Fitting a helical minibinder to an Mrr-like N-terminal domain

Methionines and alanines make a greasy surface that offers a partner few directional bonds. A binder must match it by shape while accommodating the polar and charged groups around it. That was the problem at this largely helical site on a Chloroflexota protein containing a restriction system Mrr-like N-terminal domain. All structures and binding outcomes described here were predicted by computer, and none was measured at the bench.

Target sequence: MDNEMLFQAILMALSCHRGRYNRAEKWRLVETVFAVQIPQAQRNPNNPYDRQFREAVSHMRHNGLLIGSDSKGGYWLMEDIDEVLDVAGQFRRRAKDLLHSASKLESTGRSVFGGQRRLF

Starting 72-residue binder: DDDYEKYLLRRLRELFEGFLKYKRKYQDSEGEDDEERERIKEKLREIFEEFEELEEEYERHRRRRRRRRRRQ

The two are predicted to dock like this:
Amino acid sequence: MDNEMLFQAILMALSCHRGRYNRAEKWRLVETVFAVQIPQAQRNPNNPYDRQFREAVSHMRHNGLLIGSDSKGGYWLMEDIDEVLDVAGQFRRRAKDLLHSASKLESTGRSVFGGQRRLF
Amino acid sequence: DDDYEKYLLRRLRELFEGFLKYKRKYQDSEGEDDEERERIKEKLREIFEEFEELEEEYERHRRRRRRRRRRQ
Repeated sequence: MDNEMLFQAILMALSCHRGRYNRAEKWRLVETVFAVQIPQAQRNPNNPYDRQFREAVSHMRHNGLLIGSDSKGGYWLMEDIDEVLDVAGQFRRRAKDLLHSASKLESTGRSVFGGQRRLF
Repeated sequence: DDDYEKYLLRRLRELFEGFLKYKRKYQDSEGEDDEERERIKEKLREIFEEFEELEEEYERHRRRRRRRRRRQ
């Protein structure tokens, strides 16, 4: 059983939070779906409920649920195709930046160590 | 101002609260009677299905209200 009920609880909690401007706060979601109170001092990425929540959202996304999130701990259900394309565009830009960084590193390394012996 | 919308939201909240209650009952019953645990799981399924149906009605109602406002 384990996780299905958690996924359903998360989806139900997010049902009133459609659209990027109607975000639910992560710690409120966590406290609600796990039925716990989390003191401010324990609200950090090492909190086991935070980890379980993030893992559940990742699983739900891989199963096709359109869950939006931001760096400030907001979560919501994506409301329309324009929002989906905006988020997908953000992911594509990050991927492009990563590929660019990899290319720069390779180019710099060849310039600095071209024709040299192995350093490591 | 929109009594039907308030009614739908109240029903959705009640279903969600009921779901969380039975989810806790299931978690607290680990290692107990398998028949009772299966009954709790079926109840959870029923609540979730009812919630989904009511949520769709809420969204249809919300969209109808937005269209009427834009025409006025």

The binder met the site with two helices. From the first, F16 and F19 lay against the target's A9 and M12, Y26 touched target M5, and K23 hydrogen-bonded to the backbone of target V33. From the second, F48 and F51 also met target M12, and L44 reached target M5. Binder E55 and E59 formed salt bridges with target R18, and binder R66 with target E79.

Each mutant was built from and compared with the reference, the leading design at that point. Edits always refer to binder residues.

The first mutant, F16L+F51L+E55Y, underperformed the starting design in silico by a wide margin. Both phenylalanines had contacted target M12, and E55 had paired with target R18. The mutant could not be placed reliably, so smaller side chains and a lost charge were both plausible causes.

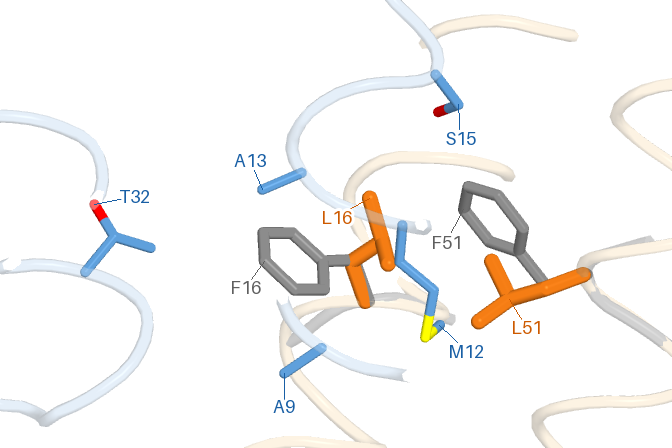
F16L and F51L laid onto the earlier pose near target A9, M12 and S15, with old side chains gray, new ones orange and target residues blue. Only one of the repeated predictions is pictured each time, with dashes for its possible hydrogen bonds; some don't hold up in repeat predictions, and the text doesn't count them.

L20N+Y26V+F48V also underperformed heavily. L20 had grazed target V33, Y26 had met target M5, and F48 had spanned target Q8, L11 and M12. The edits probably stripped away too much nonpolar surface, but no dependable complex emerged to show where.

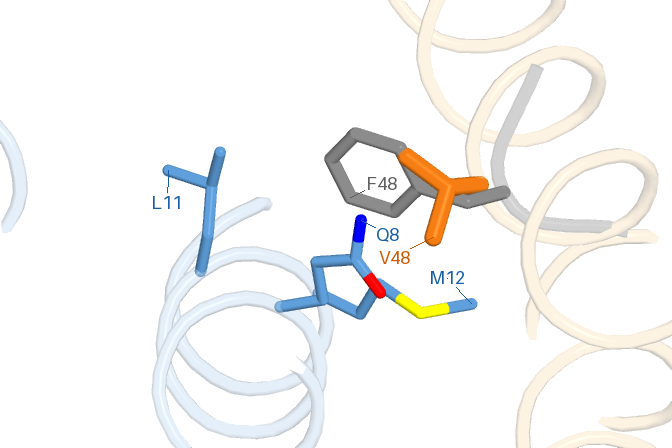
F48V laid onto the earlier pose beside target Q8, L11 and M12.

With K41E+F51L+R62F, the design underperformed severely. Its binding geometry was again uncertain. K41 and R62 had only brushed the target, whereas F51 had rested on target M12 and S15, making the lost ring the likeliest cause, though it was not isolated.

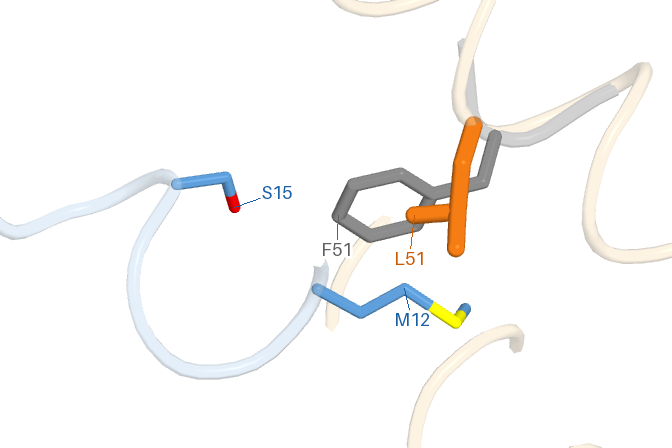
F51L laid onto the earlier pose beside target M12 and S15.

K6R+R13K+E52Q outperformed the reference in silico and replaced it. None of these positions touched the target consistently before or after, so the contacts did not explain the gain.

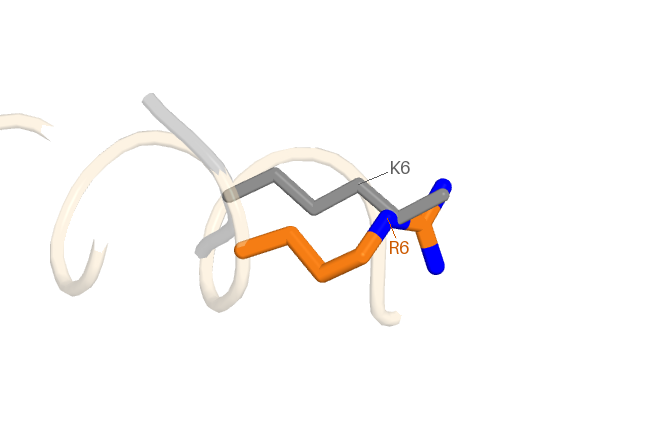
K6R, with no target residue near enough to draw.

Y26F+F48I underperformed by a large margin. F26 still met target M5, but I48 kept only target Q8, losing L11 and M12. Isoleucine is hydrophobic too, so the inference was that position 48 needed the reach of a ring.

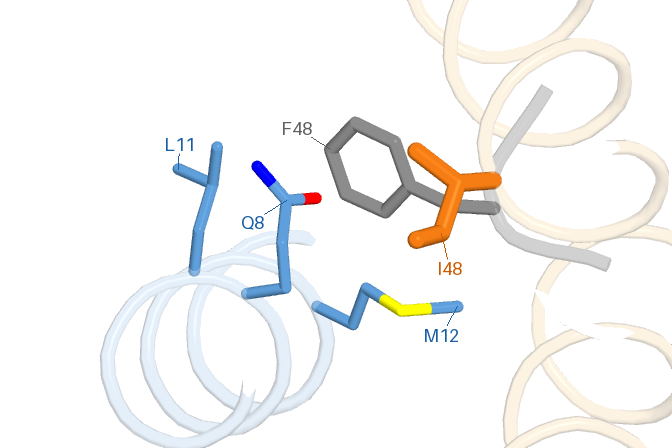
F48I beside target Q8, L11 and M12.

Q27E+E55D outperformed the reference and was carried forward. Position 27 stayed clear of the target, and D55, one methylene shorter than glutamate, preserved the salt bridge to target R18. Either acid could evidently serve, but the contacts gave no reason for the improvement.

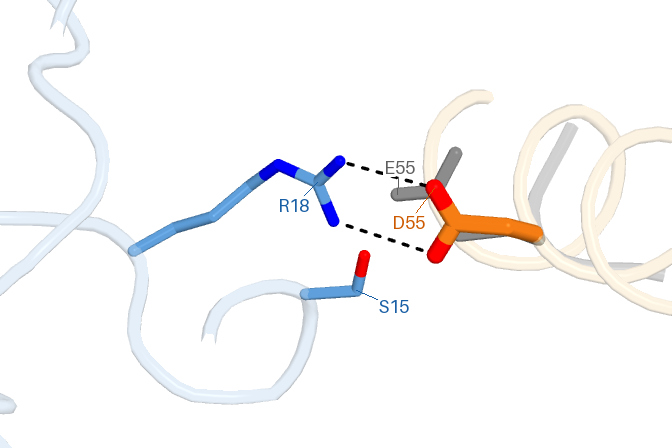
E55D beside target S15 and R18.

Y4R+Y26S roughly matched the reference and was not kept. Position 4 lay outside the interface, and even serine at 26 still touched target M5, suggesting that the ring was dispensable. Binder K41 lost its contact with target M5, and binder E59 neared the like-charged target E79, with no evident net cost.

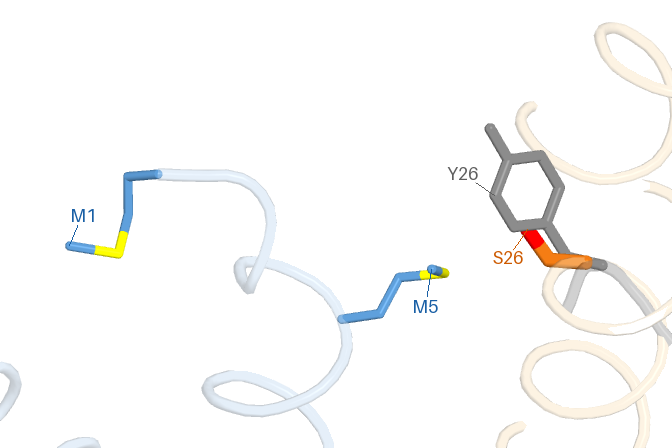
Y26S beside target M1 and M5.

The mutant F19W+L44D underperformed drastically in silico. F19 had fitted against target Q8, A9 and M12, and L44 against target M5. No trustworthy arrangement was found. Tryptophan may have been too bulky, or aspartate too costly to strip of water beside a methionine.

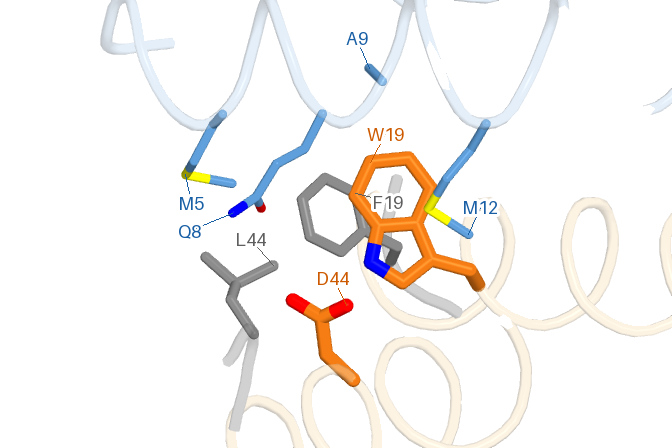
F19W and L44D among target M5, Q8, A9 and M12.

D3P+K23L+R64E likewise underperformed greatly. Positions 3 and 64 stayed away from the target. L23 touched target M1 and M5, and binder E27 gained contact with target M1, but the hydrogen bond to the target's V33 backbone vanished. Leucine has no side-chain donor, and the added packing apparently could not compensate.

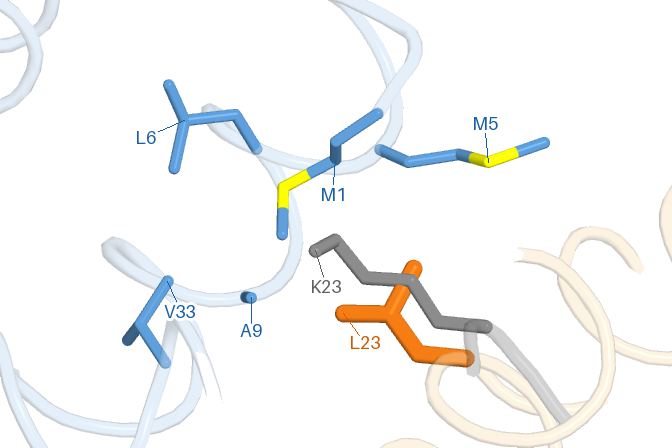
K23L among target M1, M5, A9 and V33.

E56A+E59K+R65M outperformed the reference and took its place. Positions 56 and 65 made no lasting contact, and K59 gave up the salt bridge to target R18, now only skimming it. Elsewhere, binder K13 gained target C16, F51 gained target L11, and Y58 settled against target R18, while F16 lost target A9 and R66 lost its bridge to target E79. The new packing may have outweighed the lost ion pairs, but no single edit could be credited.

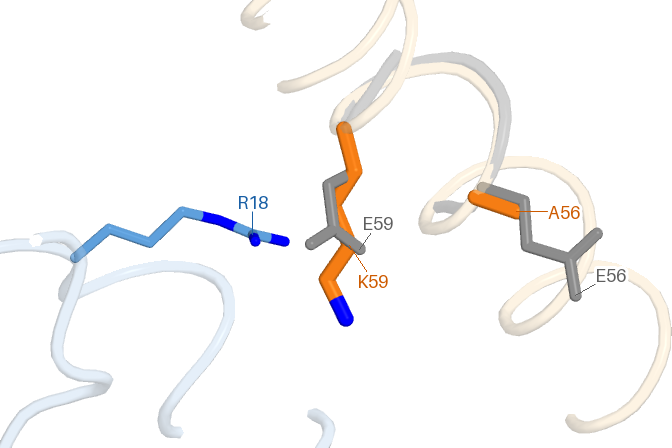
E59K and E56A near target R18, with the old binder laid onto the new pose.

D3P+K25M+R64E performed on a par with the reference, which stayed. None of the three positions engaged the target. Since D3P and R64E seemed harmless here, K23L became the likelier cause of their earlier poor showing.

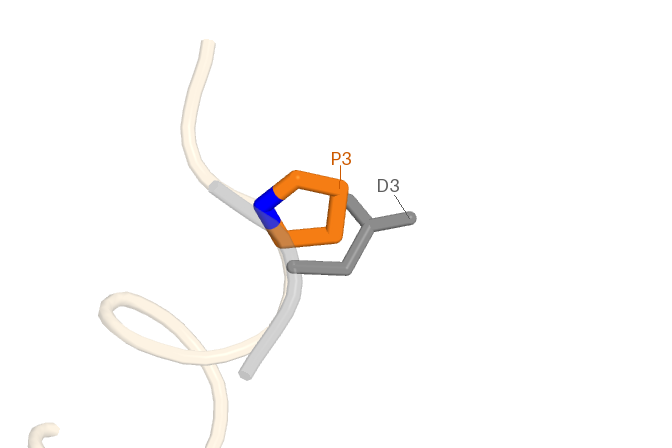
D3P, with no target residue within drawing range.

For K41Y+F48W+Y58R, the result was marked underperformance. Y41 contacted target M5, and W48 kept the phenylalanine's partners, although binder F51 lost target L11. R58 replaced packing against target R18 with a nearby positive charge, and binder K59 also approached that arginine. Repulsion was a reasonable explanation, as was crowding by tryptophan.

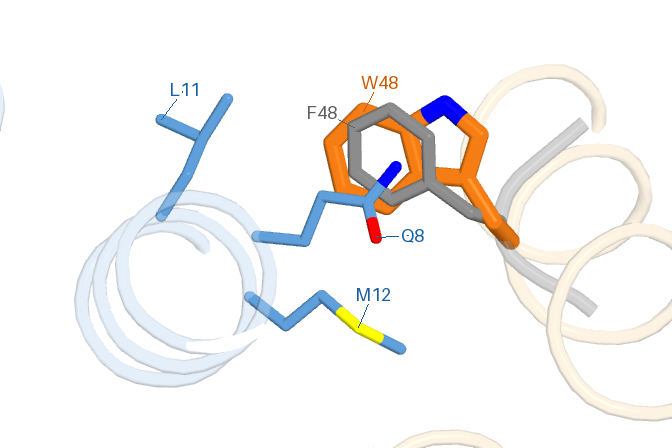
F48W beside target Q8, L11 and M12.

K23L+K25M underperformed in silico. L23 kept target M1 and gained M5, but lost A9 and the hydrogen bond to V33. Position 25 remained out of contact, and K25M had already been tolerated, so this comparison pointed most directly to the lysine at 23.

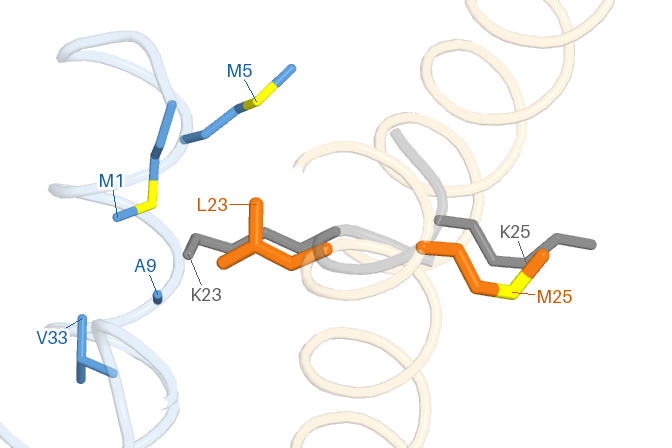
K23L and K25M, with target M1, M5, A9 and V33.

G18A+K23L+K59H underperformed steeply. Binder A18 did not engage the target, while H59 hydrogen-bonded to target R18. L23 again lacked the bond to target V33, and binder F51 lost target L11. Binder R24 took over bonding to the V33 backbone and touched target A35, yet this did not rescue the design. A donor from a neighbouring position may not be equivalent.

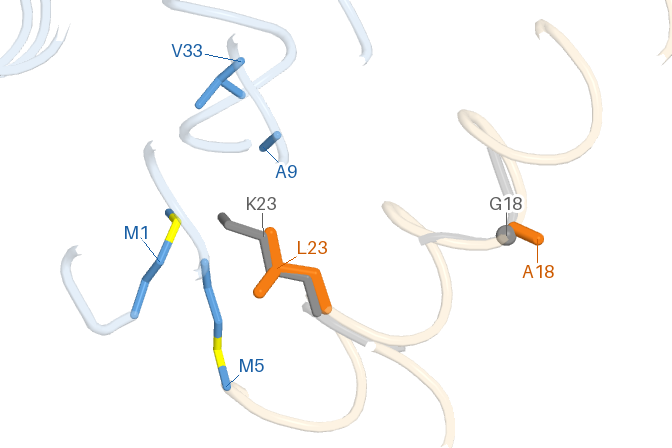
K23L and G18A, with target M1, M5, A9 and V33.

K23L+E35A underperformed the reference by a long way. L23 made the same exchange of contacts, and binder R24 touched target A35. Binder position 35 was outside the interface, so the contacts left unexplained why this cost more than K23L+K25M.

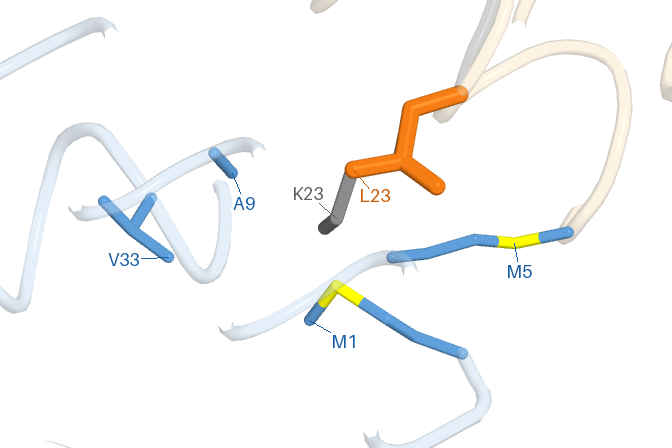
K23L beside target M1, M5, A9 and V33.

The combination K13W+F16Y+Y58E underperformed badly in silico. W13 retained target C16, Y16 added C16 to its old partners, and E58 formed a salt bridge with target R18. Binder F51 shifted from target L11 to C16. Perhaps the larger side chains crowded the site, or the tyrosine hydroxyl was poorly accommodated. New contacts alone did not make a better design.

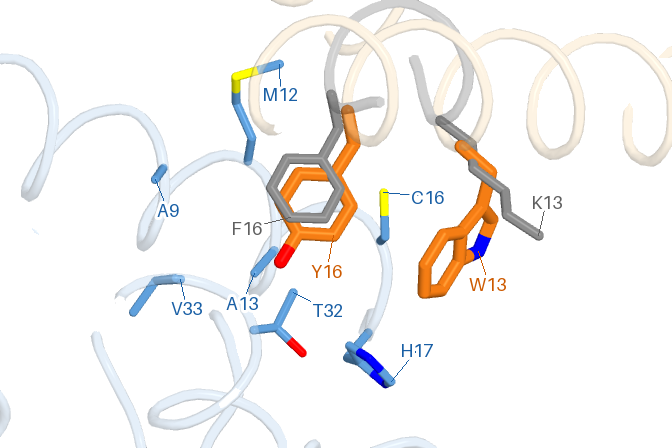
F16Y and K13W near target M12, A13, C16 and T32.

F48V+R62L+R66N underperformed sharply. Like isoleucine, V48 reached only target Q8. L62 lost the salt bridge that R62 had by then formed with target E79, and N66 lost a faint contact there. Binder K13 and F51 also let go of target C16 and L11, respectively. Both central packing and edge charge pairing had suffered, so either could have been responsible.

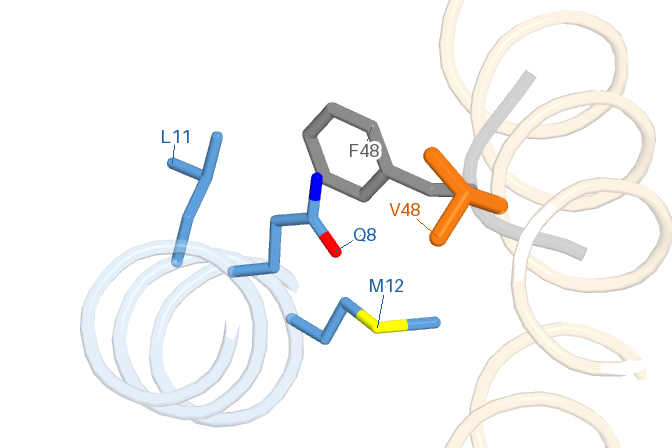
F48V beside target Q8, L11 and M12.

F19L+K23I+Y58E greatly underperformed the reference. The edits removed a ring from target M12, the donor to target V33 and a ring from target R18. With no credible bound structure, their effects could not be separated.

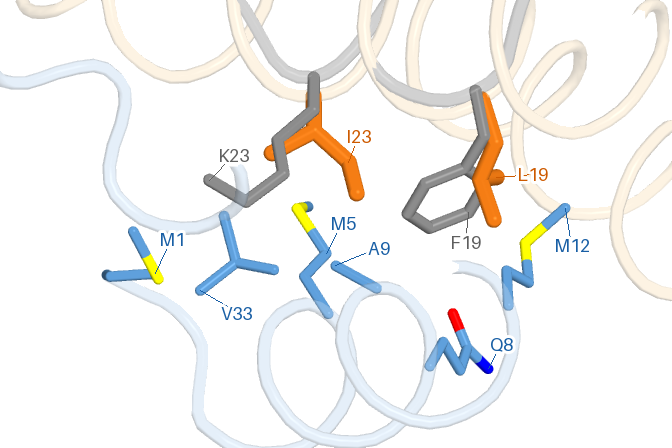
K23I and F19L laid onto the earlier pose near target M5, A9, M12 and V33.

L12G+R45K came out about level in silico and was not adopted. L12 had only glanced off target S15 and R18, glycine touched neither, and position 45 stayed out of contact. Binder F16 regained target A9 while K13 lost target C16, suggesting that these small contacts could vary at little net cost.

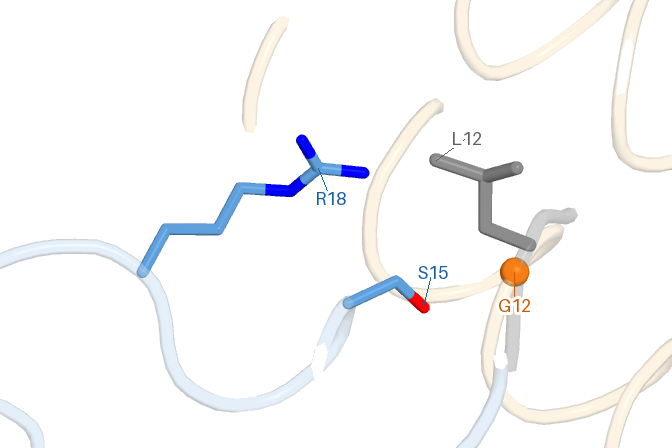
L12G near target S15 and R18.

The best design was therefore the reference carrying K6R+R13K+E52Q, Q27E+E55D and E56A+E59K+R65M. It far outperformed the start in silico, with a confidently predicted interface.

Final sequence: DDDYERYLLRRLKELFEGFLKYKRKYEDSEGEDDEERERIKEKLREIFEEFQELDAEYKRHRRRMRRRRRRQ

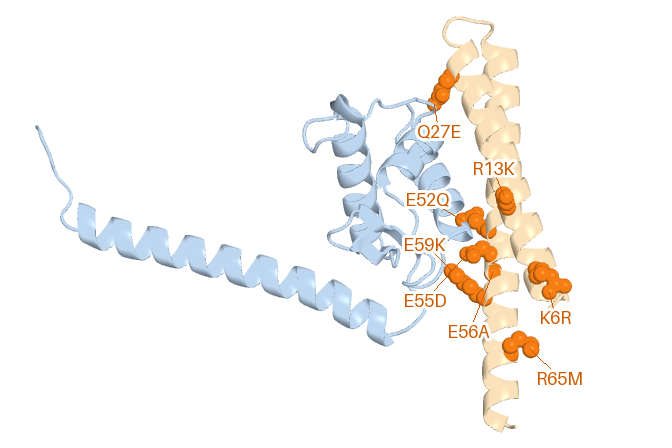
The final complex, with the target pale blue, the binder pale orange and side chains that differ from the start as orange spheres.

The predictions favor a binder that surrounds target M12 with phenylalanines at 16, 19, 48 and 51. Every mutant that made one smaller, larger or more polar did much worse, although other edits always came along. They favor lysine at 23, hydrogen-bonded to the target's V33 backbone, and support keeping leucine at 44 against target M5. At the rim, the preferred arrangement had an acid at 55 and tyrosine at 58 beside target R18, with arginine at 62 facing target E79. Positions 12 and 26 tolerated small residues, and 59 did not need an acid. The changes to avoid, on this computed evidence, are short branched side chains at 48, a nonpolar residue at 23 and, less certainly, a charge at 44 or 58.